Engineer: The target is an FAD/FMN-containing dehydrogenase from Saccharopolyspora.

Target sequence: MTRRDAERSLGSAELAAGLADGEWVEPWYGVVVPAARAHDPLTRASAALLRAGPHSVLSGATAAAIHGCNSAADGVVHVTIPYDRELRSQPDLAVHQAWIRECDVVELDGLRTQALDVAITEMLCTGPQRSALDCLEQALAQLGETAERFRMLVAERLMRRRDRRGTRKAAALLQLAWSKPRGELVGGVR

Starting minibinder sequence: MPLSDFELAEVQGVALQAYAAGKISEEELREFWAELLEQVSDPDELEDMREAMEETYELARELRQ

This is the structural model for those sequences.
Amino acid sequence: MTRRDAERSLGSAELAAGLADGEWVEPWYGVVVPAARAHDPLTRASAALLRAGPHSVLSGATAAAIHGCNSAADGVVHVTIPYDRELRSQPDLAVHQAWIRECDVVELDGLRTQALDVAITEMLCTGPQRSALDCLEQALAQLGETAERFRMLVAERLMRRRDRRGTRKAAALLQLAWSKPRGELVGGVR
Amino acid sequence: MPLSDFELAEVQGVALQAYAAGKISEEELREFWAELLEQVSDPDELEDMREAMEETYELARELRQ
Repeated sequence: MTRRDAERSLGSAELAAGLADGEWVEPWYGVVVPAARAHDPLTRASAALLRAGPHSVLSGATAAAIHGCNSAADGVVHVTIPYDRELRSQPDLAVHQAWIRECDVVELDGLRTQALDVAITEMLCTGPQRSALDCLEQALAQLGETAERFRMLVAERLMRRRDRRGTRKAAALLQLAWSKPRGELVGGVR
Repeated sequence: MPLSDFELAEVQGVALQAYAAGKISEEELREFWAELLEQVSDPDELEDMREAMEETYELARELRQ
């Protein structure tokens, strides 16, 4: 809940008393949550989206965790905001800027969240290798029979990505992940 | 037939998988990687490939153990 909405709902005096008594906490400026829920991942993710503002999206390891792939979770909430917005990263809130296409956004538990293949692709390119690999393997395990299609979606995103930094590492990690070997080299010995 | 940049990265990953699985030694992995690097003439691309190889090698070594 934004501080403004909390004032409207509770009244300024009751909110101030709750903050003073520790019944409410303000993890990031202008956002208040009940202290009893301050450690809950979905509560923190919701607060982060409120702090980041409209058109923002949960991204990276946070987005993967909302999809059920939480092996890369590290207590930091990752959000991405559009390029026309400005917000600095804060303790436990990592803010990224990118062009956000709405076709790459899904709503999970009422939260704007990167599609899983988008989140995994970005983690493979820019995040810690072990965390990205673990998260990818978790996603592949959950998808079962559609796991190979998911690998192909990530590979396609890597091939089309304009920022080529990290894509070689990401492609190698995608092959290293537990899955059937693919594609013998074309043009090898015949 | 020359491999694209992405195809080279994929082949790098296949060799890493074989190493992580214990199917090839580190020496065999590095010999294969050296052969891949011979196909690359652009010095910036070559350096990028070496960096990716070394970064991913450390993870594969951990998985092998």

Analyst: Every structure here, and every gain, loss or tie in binding, is computed rather than measured.

Engineer: Does changing the binder's L to M at position 59 and L to F at position 63 help or hurt?

Analyst: It hurts predicted binding badly. In the starting binder's third helix, L59 rests against target Q129, R130 and L133, and L63 against target L176. The mutant has no reliable placement on the target. Both new side chains are hydrophobic, so shape may matter here, though neither can be blamed alone. The starting design remains the current lead.

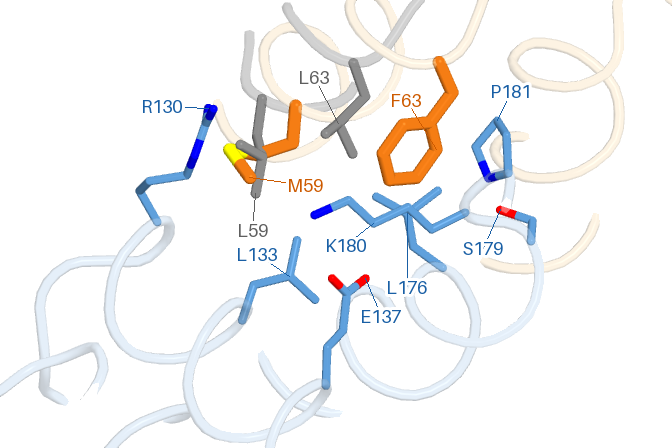
L to M at position 59 and L to F at position 63, with old side chains gray, new ones orange, and target residues, including R130, L133 and L176, blue. Here and below, any dashes link polar atoms that lie close in one sampled model; a bond that most other predictions lack is treated as absent in the text.

Engineer: My colleague thinks F to L at position 6 with E to Y at position 45 binds more poorly than the current lead. Is that true?

Analyst: Yes, predicted binding is weaker. Binder F6, in the first helix, lies against target A155, L158, M159 and A171, while binder E45 forms a salt bridge with target R168. The mutant's position is uncertain, but a smaller hydrophobic side chain or the missing negative charge could account for the loss.

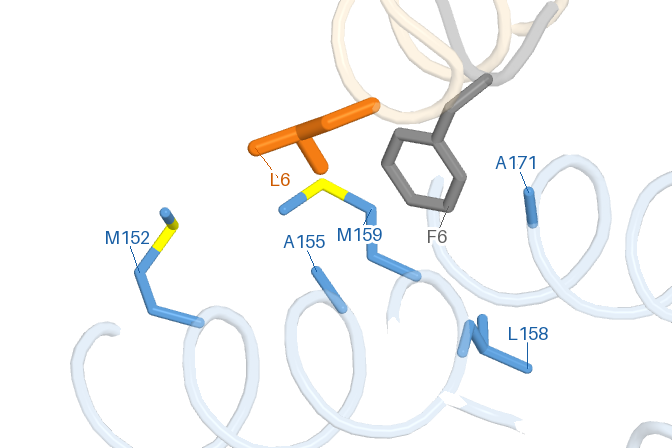
F to L at position 6, beside target A155, L158, M159 and A171.

Engineer: With L to W at position 3 and V to W at position 11, does the binder hold on as well as before?

Analyst: No, it is expected to hold on less well. Neither the binder's loop residue L3 nor its first-helix V11 touches the target consistently, and the mutant cannot be placed with confidence, so the contacts don't explain this result.

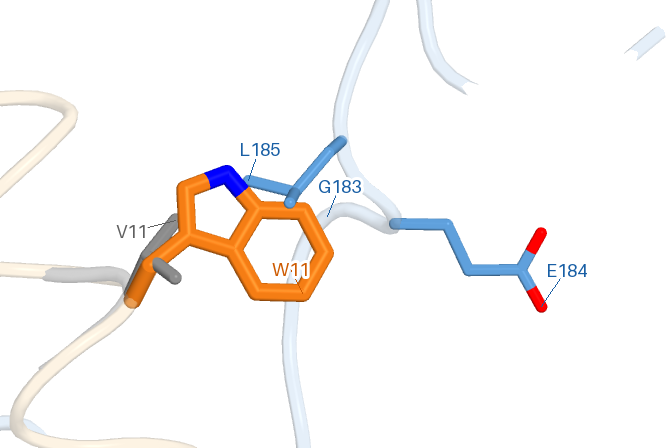
V to W at position 11, laid onto the earlier design's pose, with target G183, E184 and L185.

Engineer: Say whether E to Q at position 45 with E to F at position 55 helps or hurts.

Analyst: It hurts, with a large predicted loss. Binder E45 pairs with target R168, and binder E55 makes a backbone hydrogen bond with target Q129. No dependable bound arrangement emerges for the mutant. Neutral glutamine cannot keep a salt bridge, and phenylalanine may suit its polar neighbor poorly, but their effects aren't separated.

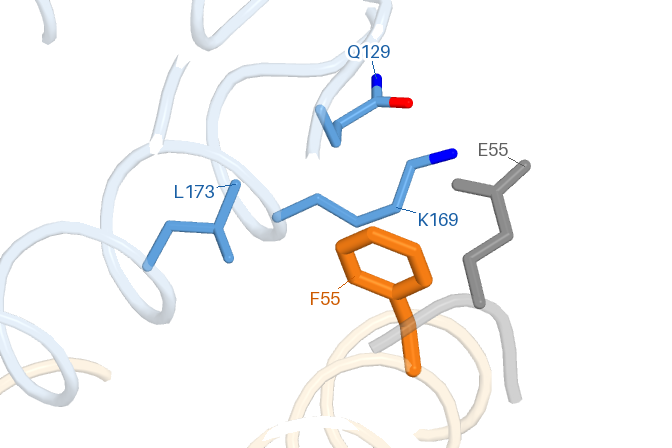
E to F at position 55, with target Q129, K169 and L173.

Engineer: Is my colleague right to expect poorer binding from D to S at position 5 and Q to R at position 17?

Analyst: No, predicted binding is stronger, and this becomes the current lead. Binder S5 hydrogen-bonds to target R168, replacing the salt bridge from D5. Binder Q17 only grazes the target, whereas R17 lies against target L176 and W178, despite the like charge of target R151 nearby. Binder A21, D48 and L63 also gain contact with target W178, R168 and R182, respectively. Arginine's long side chain plausibly supplies useful packing, though either substitution could drive the gain.

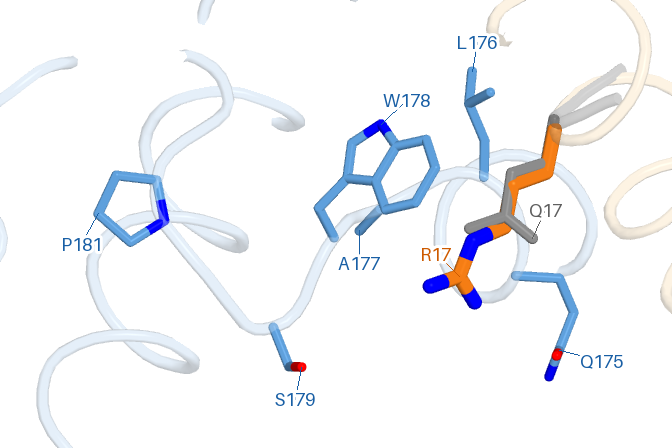
Q to R at position 17, near target Q175, L176 and W178.

Engineer: Does the binder keep its grip with A to Q at position 9 and L to S at position 16?

Analyst: No, its modelled grip is far weaker. Binder A9 sits against target R168, and binder L16 brushes target A172 and L176. The mutant has no trustworthy pose. Glutamine might crowd a spot suited to alanine, while serine gives up hydrophobic bulk and favors helices less than leucine does.

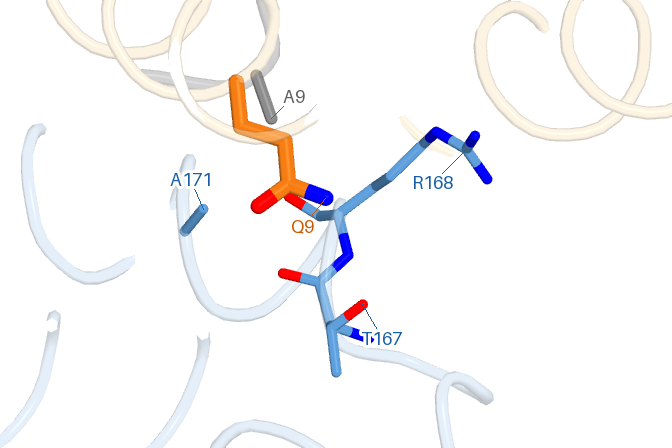
A to Q at position 9, laid onto the earlier design's pose, with target T167, R168 and A171.

Engineer: Does combining F to L at position 6 with A to Q at position 9 help or hurt?

Analyst: It hurts greatly in the prediction. In the current lead, F6 covers the hydrophobic patch around target L158 and M159, and A9 meets target R168. Where the mutant sits is unclear. Each substitution has now lost in different pairings, which casts suspicion on both without isolating either.

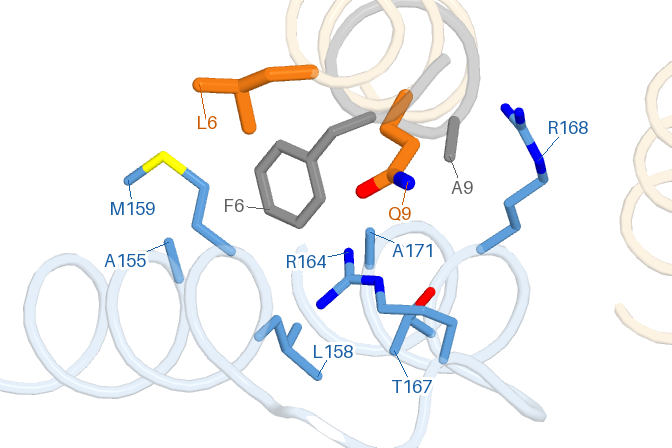
F to L at position 6 and A to Q at position 9, with target L158, M159, R168 and A171.

Engineer: My colleague suspects that E to L at position 55 with L to N at position 59 weakens binding. Do you agree?

Analyst: Yes, computed binding falls sharply. The binder shifts: position 55 moves from target K169 to Q129, and position 59 leaves target Q129, R130 and L133 for L176. Binder A9 and D48 find new partners, while binder E10 and V14 lose target Q175. Polar asparagine may be a poor replacement for leucine against target L133, though position 55 could contribute too.

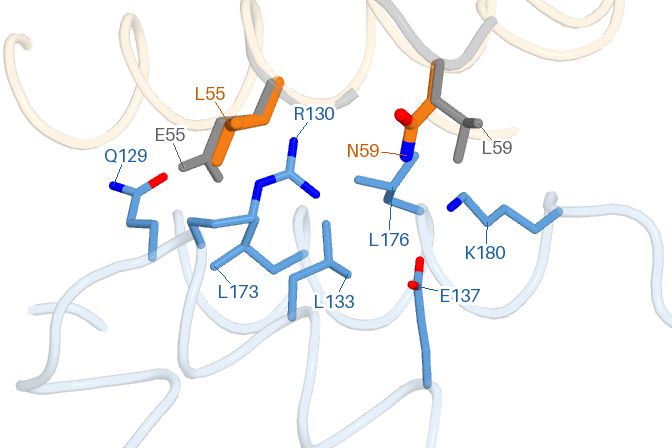
L to N at position 59 and E to L at position 55, with the old binder laid onto the new pose near target Q129, L133 and L176.

Engineer: With E to D at position 10 and R to M at position 17, does it hold on as well?

Analyst: No, it is predicted to hold on far less well. Binder E10 leans on target Q175, and binder R17 on target L176 and W178. The mutant's contacts are unresolved. Aspartate's shorter reach or the loss of arginine's polar tip might be responsible.

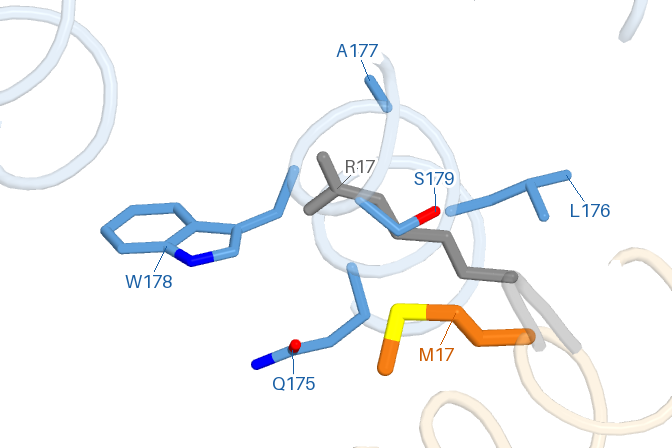
R to M at position 17, beside target Q175, L176 and W178.

Engineer: Is A to V at position 20 with T to V at position 56 a help or a hindrance?

Analyst: A help to predicted binding, so both join the current lead. Binder A20 skims target L176, whereas V20 reaches target W178. Binder T56 contacts target L173, and V56 adds target K169 and A172. Elsewhere, binder S5 gains packing against target R168 as binder D48 loses it. Replacing threonine's hydroxyl with a methyl probably suits this largely nonpolar surface, but either valine may provide the benefit.

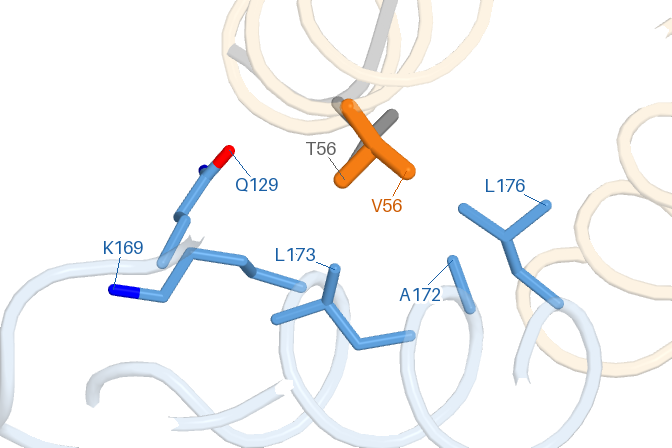
T to V at position 56, with target K169, A172 and L173.

Engineer: Would R to A at position 17 with L to F at position 63 bind more poorly, as my colleague believes?

Analyst: Yes, much more poorly by prediction. Binder A17 touches target S179 instead of L176 and W178, and binder A21 also loses W178. Binder position 63 moves from target R182 to L133, and binder E45 gains contact with target R168. Uncovering W178 is a plausible cost, although F63 also appears in an earlier losing mutant.

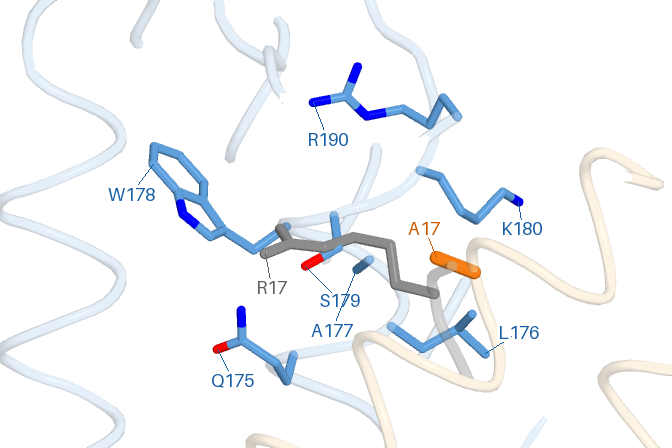
R to A at position 17, near target L176, W178 and S179.

Engineer: Does the binder hold on as well with Q to F at position 12 and A to Q at position 21?

Analyst: Yes, and even better in the prediction, making this the current lead. Binder Q12 has no consistent contact, while F12 lightly brushes target A172. Binder Q21 meets target W178, as A21 does, and binder A52 picks up target R168. Glutamine may cover more of the tryptophan ring, but these modest contact changes don't clearly explain the gain.

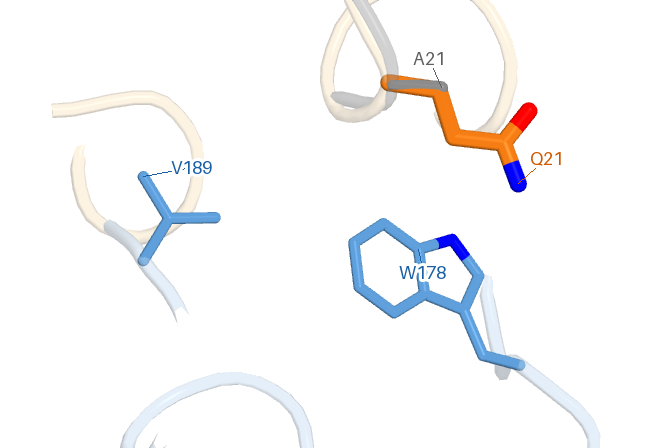
A to Q at position 21, with target W178 and V189.

Engineer: Do G to A at position 13 and L to F at position 59 help or hurt?

Analyst: They hurt modelled binding severely. Binder G13 just reaches target A172, Q175 and L176, and binder L59 fits against target Q129, R130 and L133. The mutant finds no convincing placement. Added bulk at 13 could push the helix away, or position 59 may need leucine's particular shape.

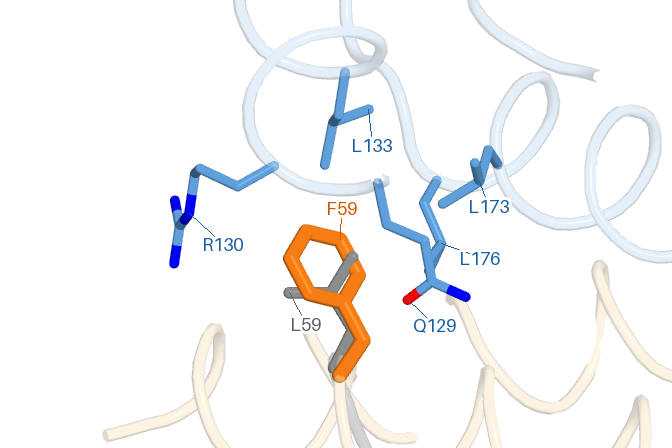
L to F at position 59, beside target Q129, R130 and L133.

Engineer: My colleague expects weaker binding from E to R at position 10 with L to E at position 63. What is your opinion?

Analyst: The prediction agrees: it is weaker. Binder R10 keeps E10's contact with target Q175, hydrogen-bonds to it and reaches target A171, but binder R17 loses its hydrogen bond to the Q175 backbone. Replacing the loosely touching L63, binder E63 forms a salt bridge with target R130, as binder E62 now does. However, E63 also approaches target D134 and E137. That repulsion and the lost bond may outweigh the additions.

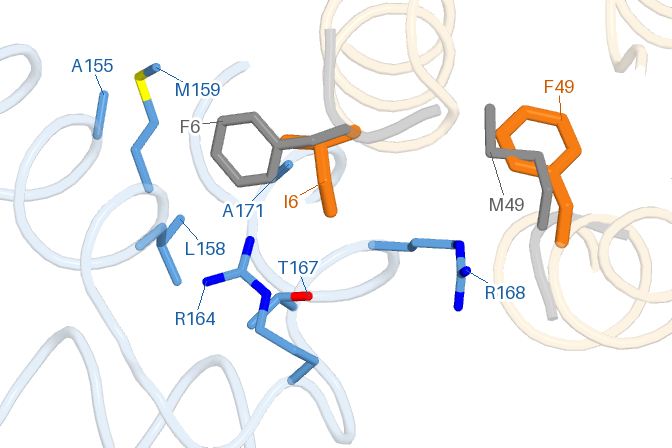
F to I at position 6 and M to F at position 49, with target L158, M159, T167 and R168.

Engineer: Before that pair comes F to I at position 6 with M to F at position 49, made from the same current lead. Does that mutant hold on as well?

Analyst: Yes, about as well by prediction, so the current lead stays. Binder I6 contacts target T167 and R168 instead of L158, M159 and A171, while binder F49 keeps M49's contact with R168. Binder M53 gains target R168 and A172, binder R17 bonds to the target A177 backbone, and binder A52 loses R168. The new contacts may compensate for leaving the hydrophobic patch. Neither this pair nor the pair at positions 10 and 63 is carried forward.

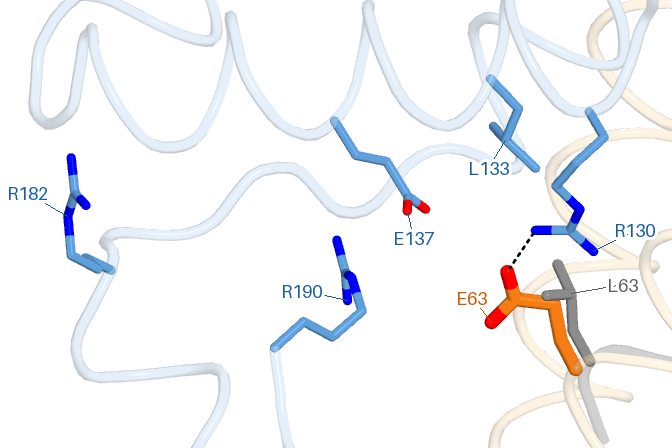
L to E at position 63, with target R130, L133 and E137.

Engineer: Does D to E at position 48 with E to V at position 62 help or hurt?

Analyst: Neither, as predicted binding is comparable, and the current lead stays. Binder E48 preserves D48's salt bridge with target R168, suggesting that either acid serves. Neither residue at binder position 62 makes lasting contact.

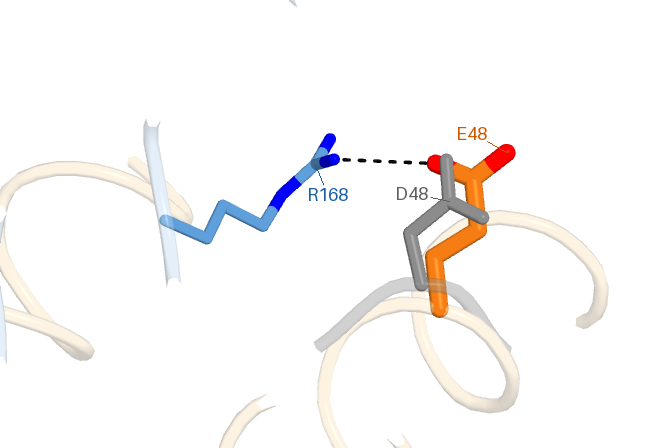
D to E at position 48, beside target R168.

Engineer: Which design is best overall?

Analyst: The one carrying S5, F12, R17, V20, Q21 and V56. It is predicted to bind far better than the start, with a confidently modelled interface.

Final sequence: MPLSSFELAEVFGVALRAYVQGKISEEELREFWAELLEQVSDPDELEDMREAMEEVYELARELRQ

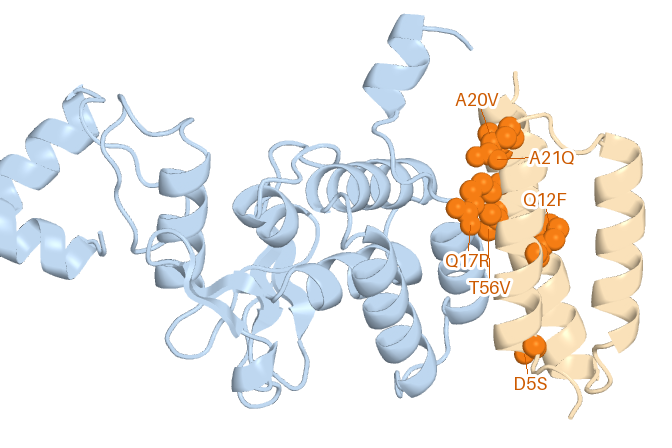
The whole final complex, with the target pale blue, the binder pale orange and side chains that differ from the start as orange spheres.

Engineer: What does this target want from a binder?

Analyst: The predictions favor an interface carried by the binder's first and third helices. Target R168 is surrounded by a hydrogen-bonding serine at binder position 5, small alanines at 9 and 52, an acid at 48 and a hydrophobic side chain at 49. Target Q175 to W178 is covered by binder E10, V14, a long arginine at 17 and glutamine at 21. Binder V56 offers a compact nonpolar side chain to target A172 and L173, and binder L59 fits against target L133. Binder F6 covers target L158 and M159, though isoleucine is tolerated alongside F49.

The predictions disfavor replacing binder L59 or R17, enlarging A9 or G13, and putting leucine at 6 or phenylalanine or glutamate at 63. Because the substitutions come in pairs, each single-position preference remains an inference.